# Shaping a helical minibinder against an Rx N-terminal domain

The starting design was a minibinder of 94 residues, with two helices lying against a helical target, an Rx N-terminal domain-containing protein from Paenibacillus. All structures and binding outcomes described here were predicted by computer, and none was measured.

Target sequence: MWMSMIEASARSAVELLIAAVQLLEDSKRSGLESDYIDHLSADIMEMEKEVVRLLGADYHSGEAAGLLGKVYSAEMTIDDFISRTRMETA

Starting design: SILVRRLNRTKERIQEYTQQARETRAQLSEVAARLAEIRRRKARGGGRQGEGEREEEERLEREQRRLMRRFRRIIRILRRLLKILVDLILRLAQ

Predicted complex (target, then binder):
């Protein structure tokens, strides 16, 4: 029960993170002001922290952030990220 | 129970705001494409631009800034909803 809710919510949040990262990269290429870039980047990082917390892992270690980077570059699927991150504390 | 209902409502709100974020991003992509085309035409014309096209560029730039602010607000709301979701899950695990 809780596992299904956790995974579904994490999947939705990671899908949004992918969209936000794409917007961040598009904004950089378009030459938007650095304040916009900095604020969106900070918002992305704060949401990453909450996703990692939802999955029961520690963002501070840097491992989950690295895995998210692979998701953003399409080197890893969302499901793989969720599965690996949930097992981090095992 | 009361906590399960709050959890489900929070999930629904996350879904609603996620859809709003997708829509806002789509609008931003469209505005960016229109601006890129205007600026490309301006560059090929040696910097010369008609008054109507300059007014459209300025309108699109204002629209872009407004949509960027909306997108960031939605992201902040979603961050708060995710925090609430985590807190509710932890309460239910007890």

The binder's second helix supplied most of the interface. Its Met68 and Phe71 lay against target Leu23, Leu78 met target Leu16, and Leu82 reached target Ala13 and Met47. Alongside this nonpolar stripe, binder Arg76 and Asp87 formed salt bridges with target Asp43 and Arg53. From the first helix, Arg25 paired with target Asp26.

Each candidate was built on the running best and compared with it. Replacements always refer to the binder.

## Along the second helix

Leu85→Phe left predicted affinity about the same. Leucine had touched target Leu54, and the ring reached target Met5 and Ser9 as well. The wider contact brought no evident benefit, so the starting design stayed.

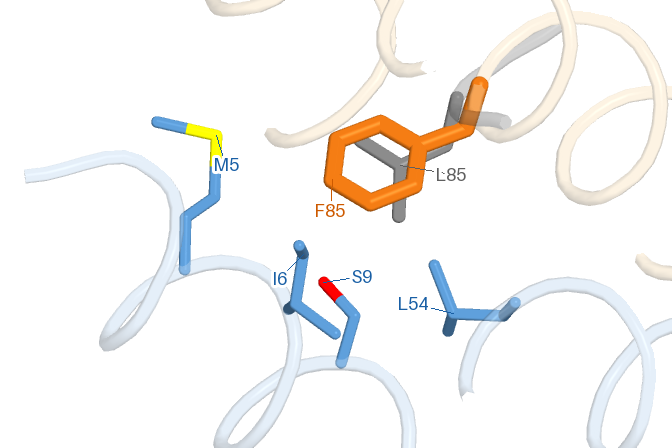
Leu85→Phe near target Met5, Ser9 and Leu54, with the old side chain gray, the new one orange and target residues blue. Each close-up shows one of several predicted models, with close polar atoms joined by dashes; the description keeps to bonds found in a majority of the models.

Arg72→Asn was computed to be strongly favorable. Arginine had rested on target His39 and Leu40, whereas the shorter, neutral amide hydrogen-bonded to the backbone of target Tyr36. Binder Arg69 also gained a hydrogen bond to that tyrosine. A compact side chain may have let the helices settle together more comfortably. This candidate became the running best.

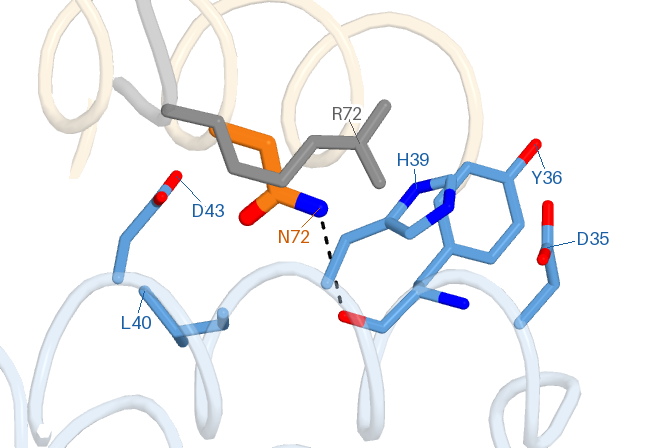
Arg72→Asn beside target Tyr36, His39 and Leu40.

With Lys11→Glu + Ala21→Gly + Phe71→Leu, predicted affinity was higher. Positions 11 and 21, in the first helix, had no steady target contact before or after. Leu71 kept the ring's contact with target Leu23 but gave up Ala20 and Leu40, while binder Met68 gained target Asp26 and Ser30. No single replacement could be credited, and all three were carried forward.

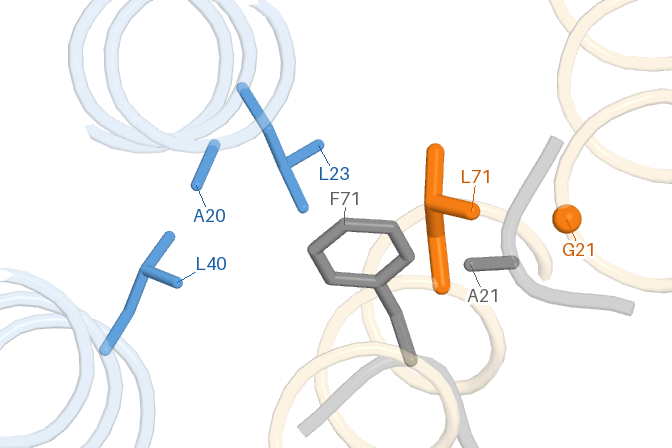
Phe71→Leu and Ala21→Gly, with target Ala20, Leu23 and Leu40.

Met68→Phe + Leu78→Tyr + Val86→Ile sent predicted affinity far lower. Phe68 traded target Asp26 and Ser30 for Tyr36 and Leu40. Tyr78 added hydrogen bonds to the backbone of target Ser12 and Ala13, and Ile86 added contact with target Arg53. However, binder Arg69 lost its salt bridge to target Glu33. The combined bulk may have disturbed the fit, and the set was dropped.

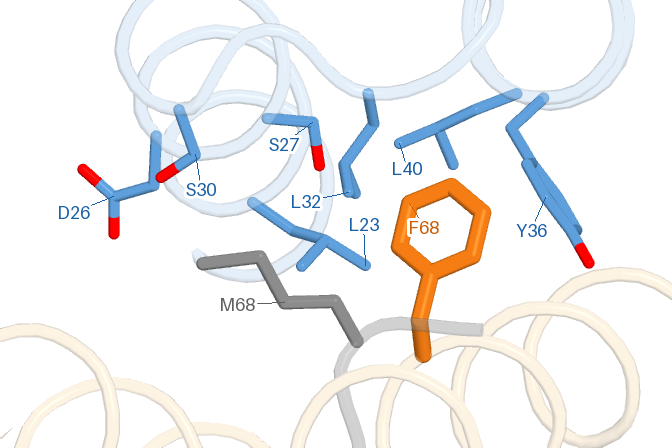
Met68→Phe among target Leu23, Leu32, Tyr36 and Leu40.

## Around target Leu23, Tyr36 and Asp43

Arg65→Asn + Met68→Gln + Asn72→Arg was computed to be highly unfavorable. Position 65 let go of target Leu32, and polar Gln68 kept only target Leu23 from methionine's broader patch. Arg72 formed a salt bridge with target Asp43, but the binder moved on the target. Thinner cover over Leu32 could have contributed.

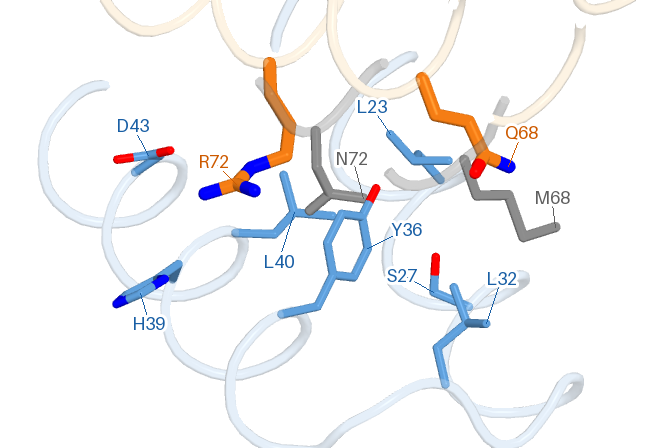
Asn72→Arg and Met68→Gln near target Leu23, Leu32, Tyr36 and Asp43.

Asn72→Arg alone also gave lower predicted affinity, though by less. Asparagine had by now nestled against target Tyr36 and Leu40. Arginine exchanged Leu40 for a hydrogen bond to the backbone of target His39 and a salt bridge to Asp43, while binder Arg65 and Arg69 lost target Leu32. The new charge pair apparently did not repay the disturbance nearby, and asparagine stayed.

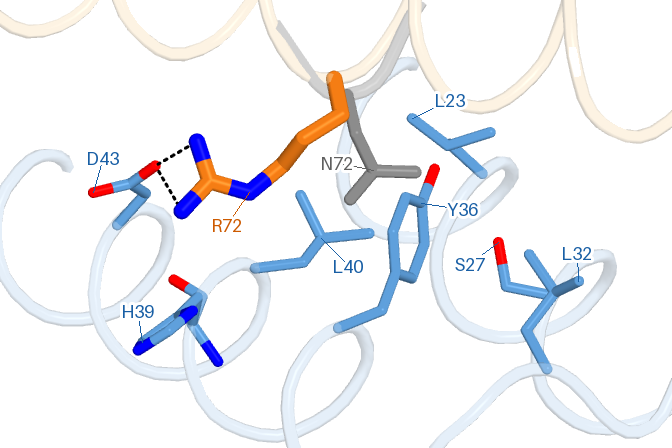
Asn72→Arg with target Tyr36, His39, Leu40 and Asp43.

After Leu71→Arg, predicted affinity was much lower. Both side chains touched target Leu23, but arginine brought a charge to that nonpolar spot without finding a partner, a likely cost. Binder Arg25 also lost its hydrogen bond to the backbone of target Ala19.

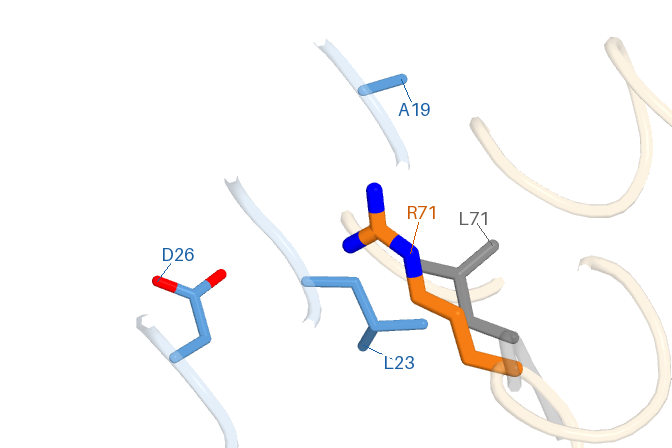
Leu71→Arg beside target Ala19, Leu23 and Asp26.

Ile75→Leu + Lys83→Leu + Leu92→Lys was computed to be very unfavorable. Position 75 kept target Ala20 but swapped Leu40 for Leu16 and Met47. Leu83 still touched target Glu50, now without a complementary charge, and Lys92 put a charge beside target Trp2 where leucine had been. Any of these could have mattered.

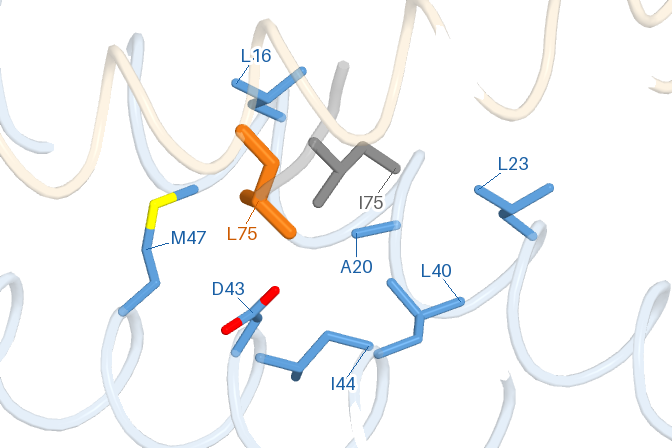
Ile75→Leu among target Leu16, Ala20, Leu40 and Met47.

Predicted affinity was lower for Asn72→Leu + Arg76→Lys + Arg79→Val. Leu72 added contact with target His39, and Lys76 preserved the salt bridge to target Asp43. Val79 retained only target Met47, giving up arginine's contact with Glu46 and its own salt bridge to Asp43. Withdrawing from this acidic patch was a plausible cost, though it was not tested alone.

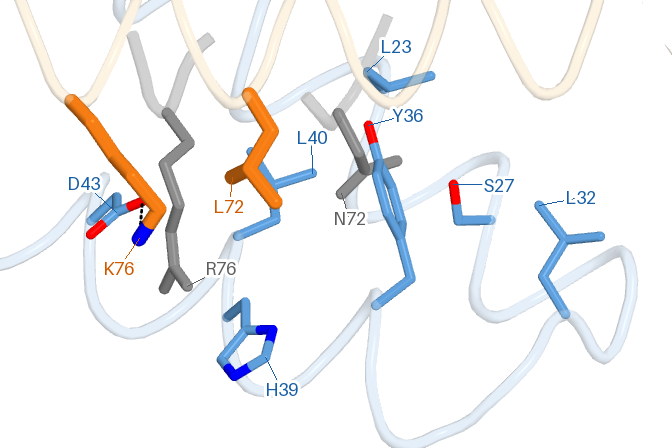
Asn72→Leu and Arg76→Lys near target Tyr36, His39, Leu40 and Asp43.

## The ends of the interface and the first helix

Leu92→Ile was computed to be roughly neutral. Either side chain lay against target Trp2, which binder Ile89 now reached too. This end of the helix seemed to accept both nonpolar shapes, and leucine was retained.

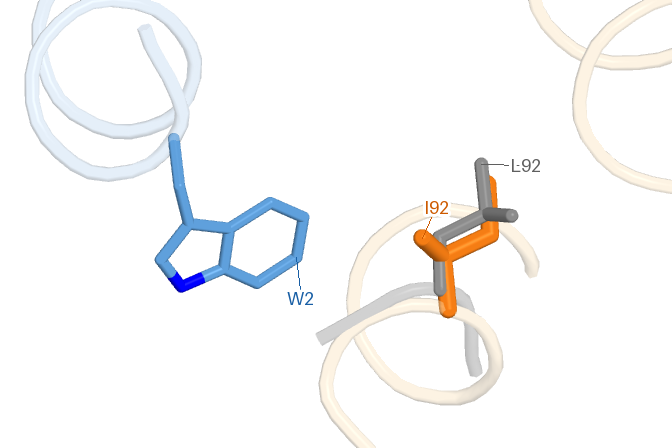
Leu92→Ile next to target Trp2.

At the opposite end, Arg65→Asp was computed to be unfavorable. Arginine had leaned on target Leu32, while the short aspartate only grazed target Tyr36. Binder Arg69 lost both Leu32 and its salt bridge to target Glu33. Lost reach, and a negative charge near that acidic loop, could explain the decline.

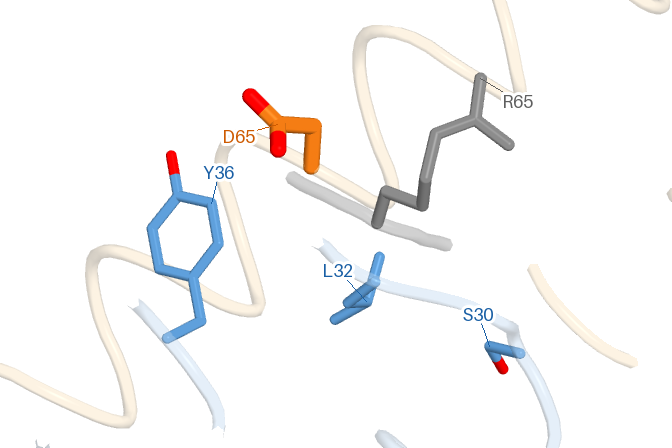
Arg65→Asp near target Ser30, Leu32 and Tyr36.

Arg25→Gln made predicted affinity higher. Arginine had touched target Ala19 and hydrogen-bonded to its backbone. With the binder settling into a different position, glutamine lay against target Leu23 and Asp26 and hydrogen-bonded to the Asp26 backbone, Ser27 and Ser30. An amide both donates and accepts hydrogen bonds, which probably suited these serines. Binder Glu11 also gained a hydrogen bond to target Ser9. This became the running best.

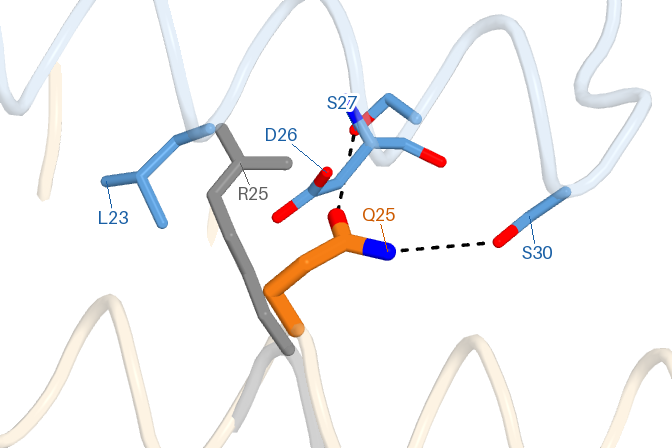
Arg25→Gln with target Leu23, Asp26, Ser27 and Ser30, the old binder overlaid on the new pose.

## Near target Glu50, Leu16 and Ser30

Lys83→Leu, this time alone, gave lower predicted affinity. Lysine had touched target Glu50 while sitting close to the similarly charged target Arg53. Leucine kept the contact and removed that apparent repulsion, yet binder Asp87 lost its salt bridge to Arg53. Lysine may have helped balance the whole charged cluster.

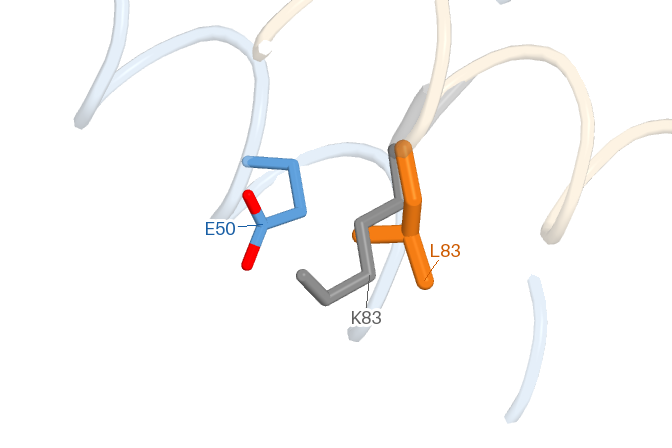
Lys83→Leu beside target Glu50.

Leu78→Trp + Lys83→Asn + Ala93→Leu was computed to be unfavorable. Tryptophan spread from target Leu16 onto Ala19, Ala20 and Leu23, Asn83 stayed by target Glu50, and Leu93 firmed up a faint contact with target Ile6. Meanwhile, binder Gln25 lost its hydrogen bond to target Ser30, and Gln64 and Met68 lost target Leu32. Local gains seemed to come at a price elsewhere.

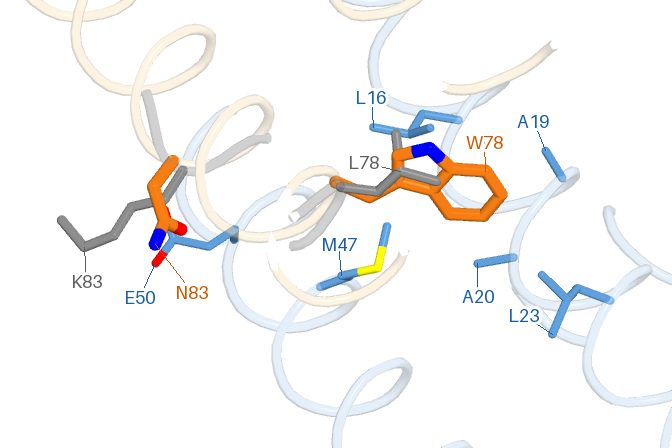
Leu78→Trp and Lys83→Asn with target Leu16, Ala20, Leu23 and Glu50.

Predicted affinity was lower with Gln25→Leu. Leucine still lay against target Leu23 and Asp26 and touched Ser27, but it could not make glutamine's side-chain hydrogen bonds. Binder Ser29 also lost its bond to target Ser30. This suggested that the amide's value lay in its polar contacts.

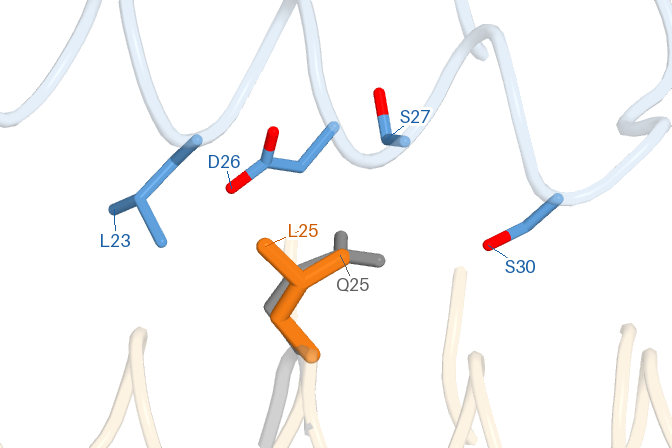
Gln25→Leu among target Leu23, Asp26, Ser27 and Ser30.

## The nonpolar stripe

Leu71→Ile was computed to be unfavorable. In the current pose leucine merely brushed the target, whereas isoleucine made firmer contact with target Leu23 and Tyr36. Farther away, binder Val4, Leu7 and Ile14 lost target Met5, Ser9 and Leu16, respectively. Branching close to the backbone may have altered how the helices sat.

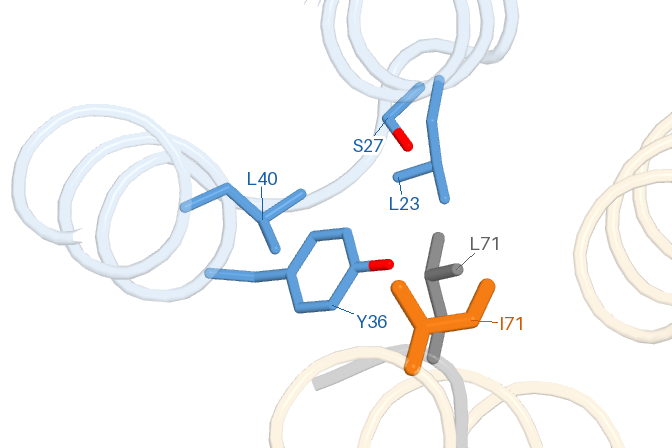
Leu71→Ile near target Leu23, Ser27, Tyr36 and Leu40.

For Leu82→Val, predicted affinity was far lower. Leucine had filled a site formed by target Ala13, Leu16, Met47, Glu50 and Val51. Valine, one carbon shorter, scarcely reached Ala13, Leu16 and Glu50, and probably left a central pocket underfilled.

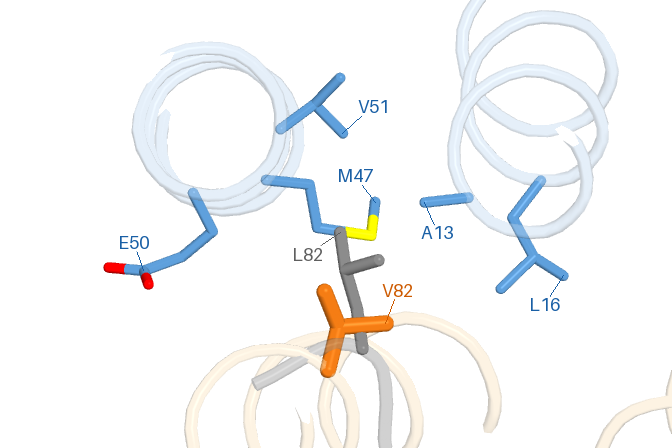
Leu82→Val amid target Ala13, Leu16, Met47, Glu50 and Val51.

Ser29→Leu + Met68→Arg + Leu78→Ile resulted in lower predicted affinity. Leu29 forfeited serine's hydrogen bond to target Ser30. Arg68 kept target Leu32 but exchanged Tyr36 for Leu23, and Ile78 added target Met47 to Leu16. The binder also moved, and the loss could not be assigned to one replacement.

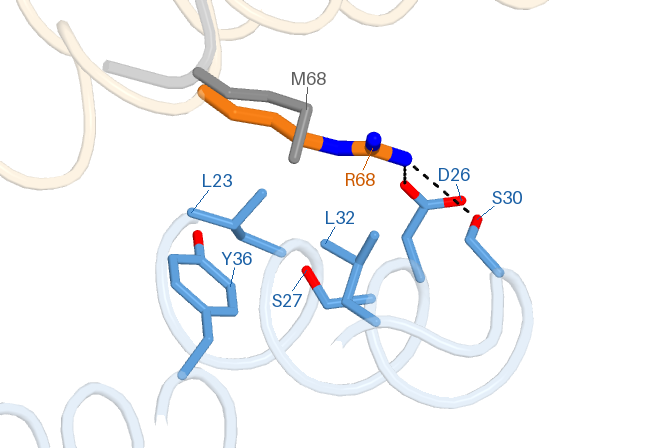
Met68→Arg with target Leu23, Leu32 and Tyr36, the old binder overlaid on the new pose.

Leu85→Ile was computed to be sharply unfavorable. Leucine had rested on target Ala13, while isoleucine made only a glancing contact with target Ser9. Binder Val4, Leu7 and Glu11 also lost contacts with target Met5 or Ser9. Since phenylalanine had been tolerated in the starting design, this position may need a side chain that reaches outward before branching.

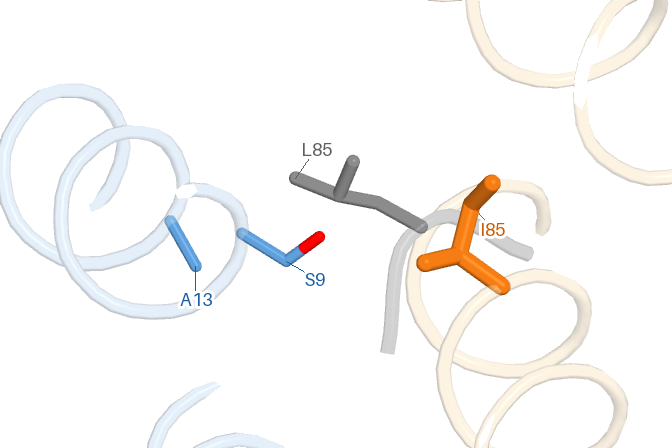
Leu85→Ile beside target Ser9 and Ala13.

## What this target wants

The best design overall was the candidate that introduced Gln25, and it carried Lys11→Glu + Ala21→Gly + Arg25→Gln + Phe71→Leu + Arg72→Asn. Its predicted affinity was far higher than the starting design's, and its interface was modelled with confidence.

Final design: SILVRRLNRTEERIQEYTQQGRETQAQLSEVAARLAEIRRRKARGGGRQGEGEREEEERLEREQRRLMRRLNRIIRILRRLLKILVDLILRLAQ

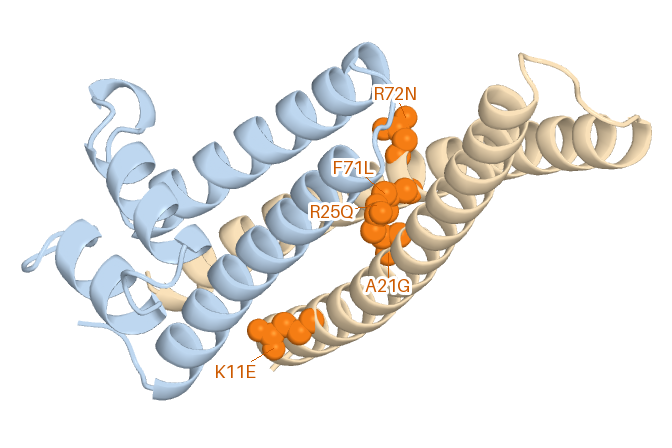
The final complex, with the target pale blue, the binder pale orange and side chains that differ from the start as orange spheres.

The predictions favored a nonpolar stripe along the binder's second helix, with Leu82 in the pocket by target Met47 and Val51, and Leu85 against target Ala13. Binder Met68, Ile75 and Leu78 continued that stripe, although they were replaced only in groups. Position 71 did better with leucine than with isoleucine or arginine, while position 92 accepted leucine or isoleucine.

Around the stripe, the predictions favored polar side chains: Gln25 for hydrogen bonds to target Ser27 and Ser30, and Lys83 beside target Glu50. Binder Arg79 and Asp87 kept salt bridges to target Asp43 and Arg53. Asparagine was preferred to arginine at 72, even though it had no steady target contact in the final model, so its benefit may have been a matter of leaving room.

The predictions argued against valine at 82, isoleucine at 85, arginine at 71 or 72, aspartate at 65, and leucine at 25 or 83. An extra contact or salt bridge was a poor guide, because such gains often came with losses elsewhere along the helices.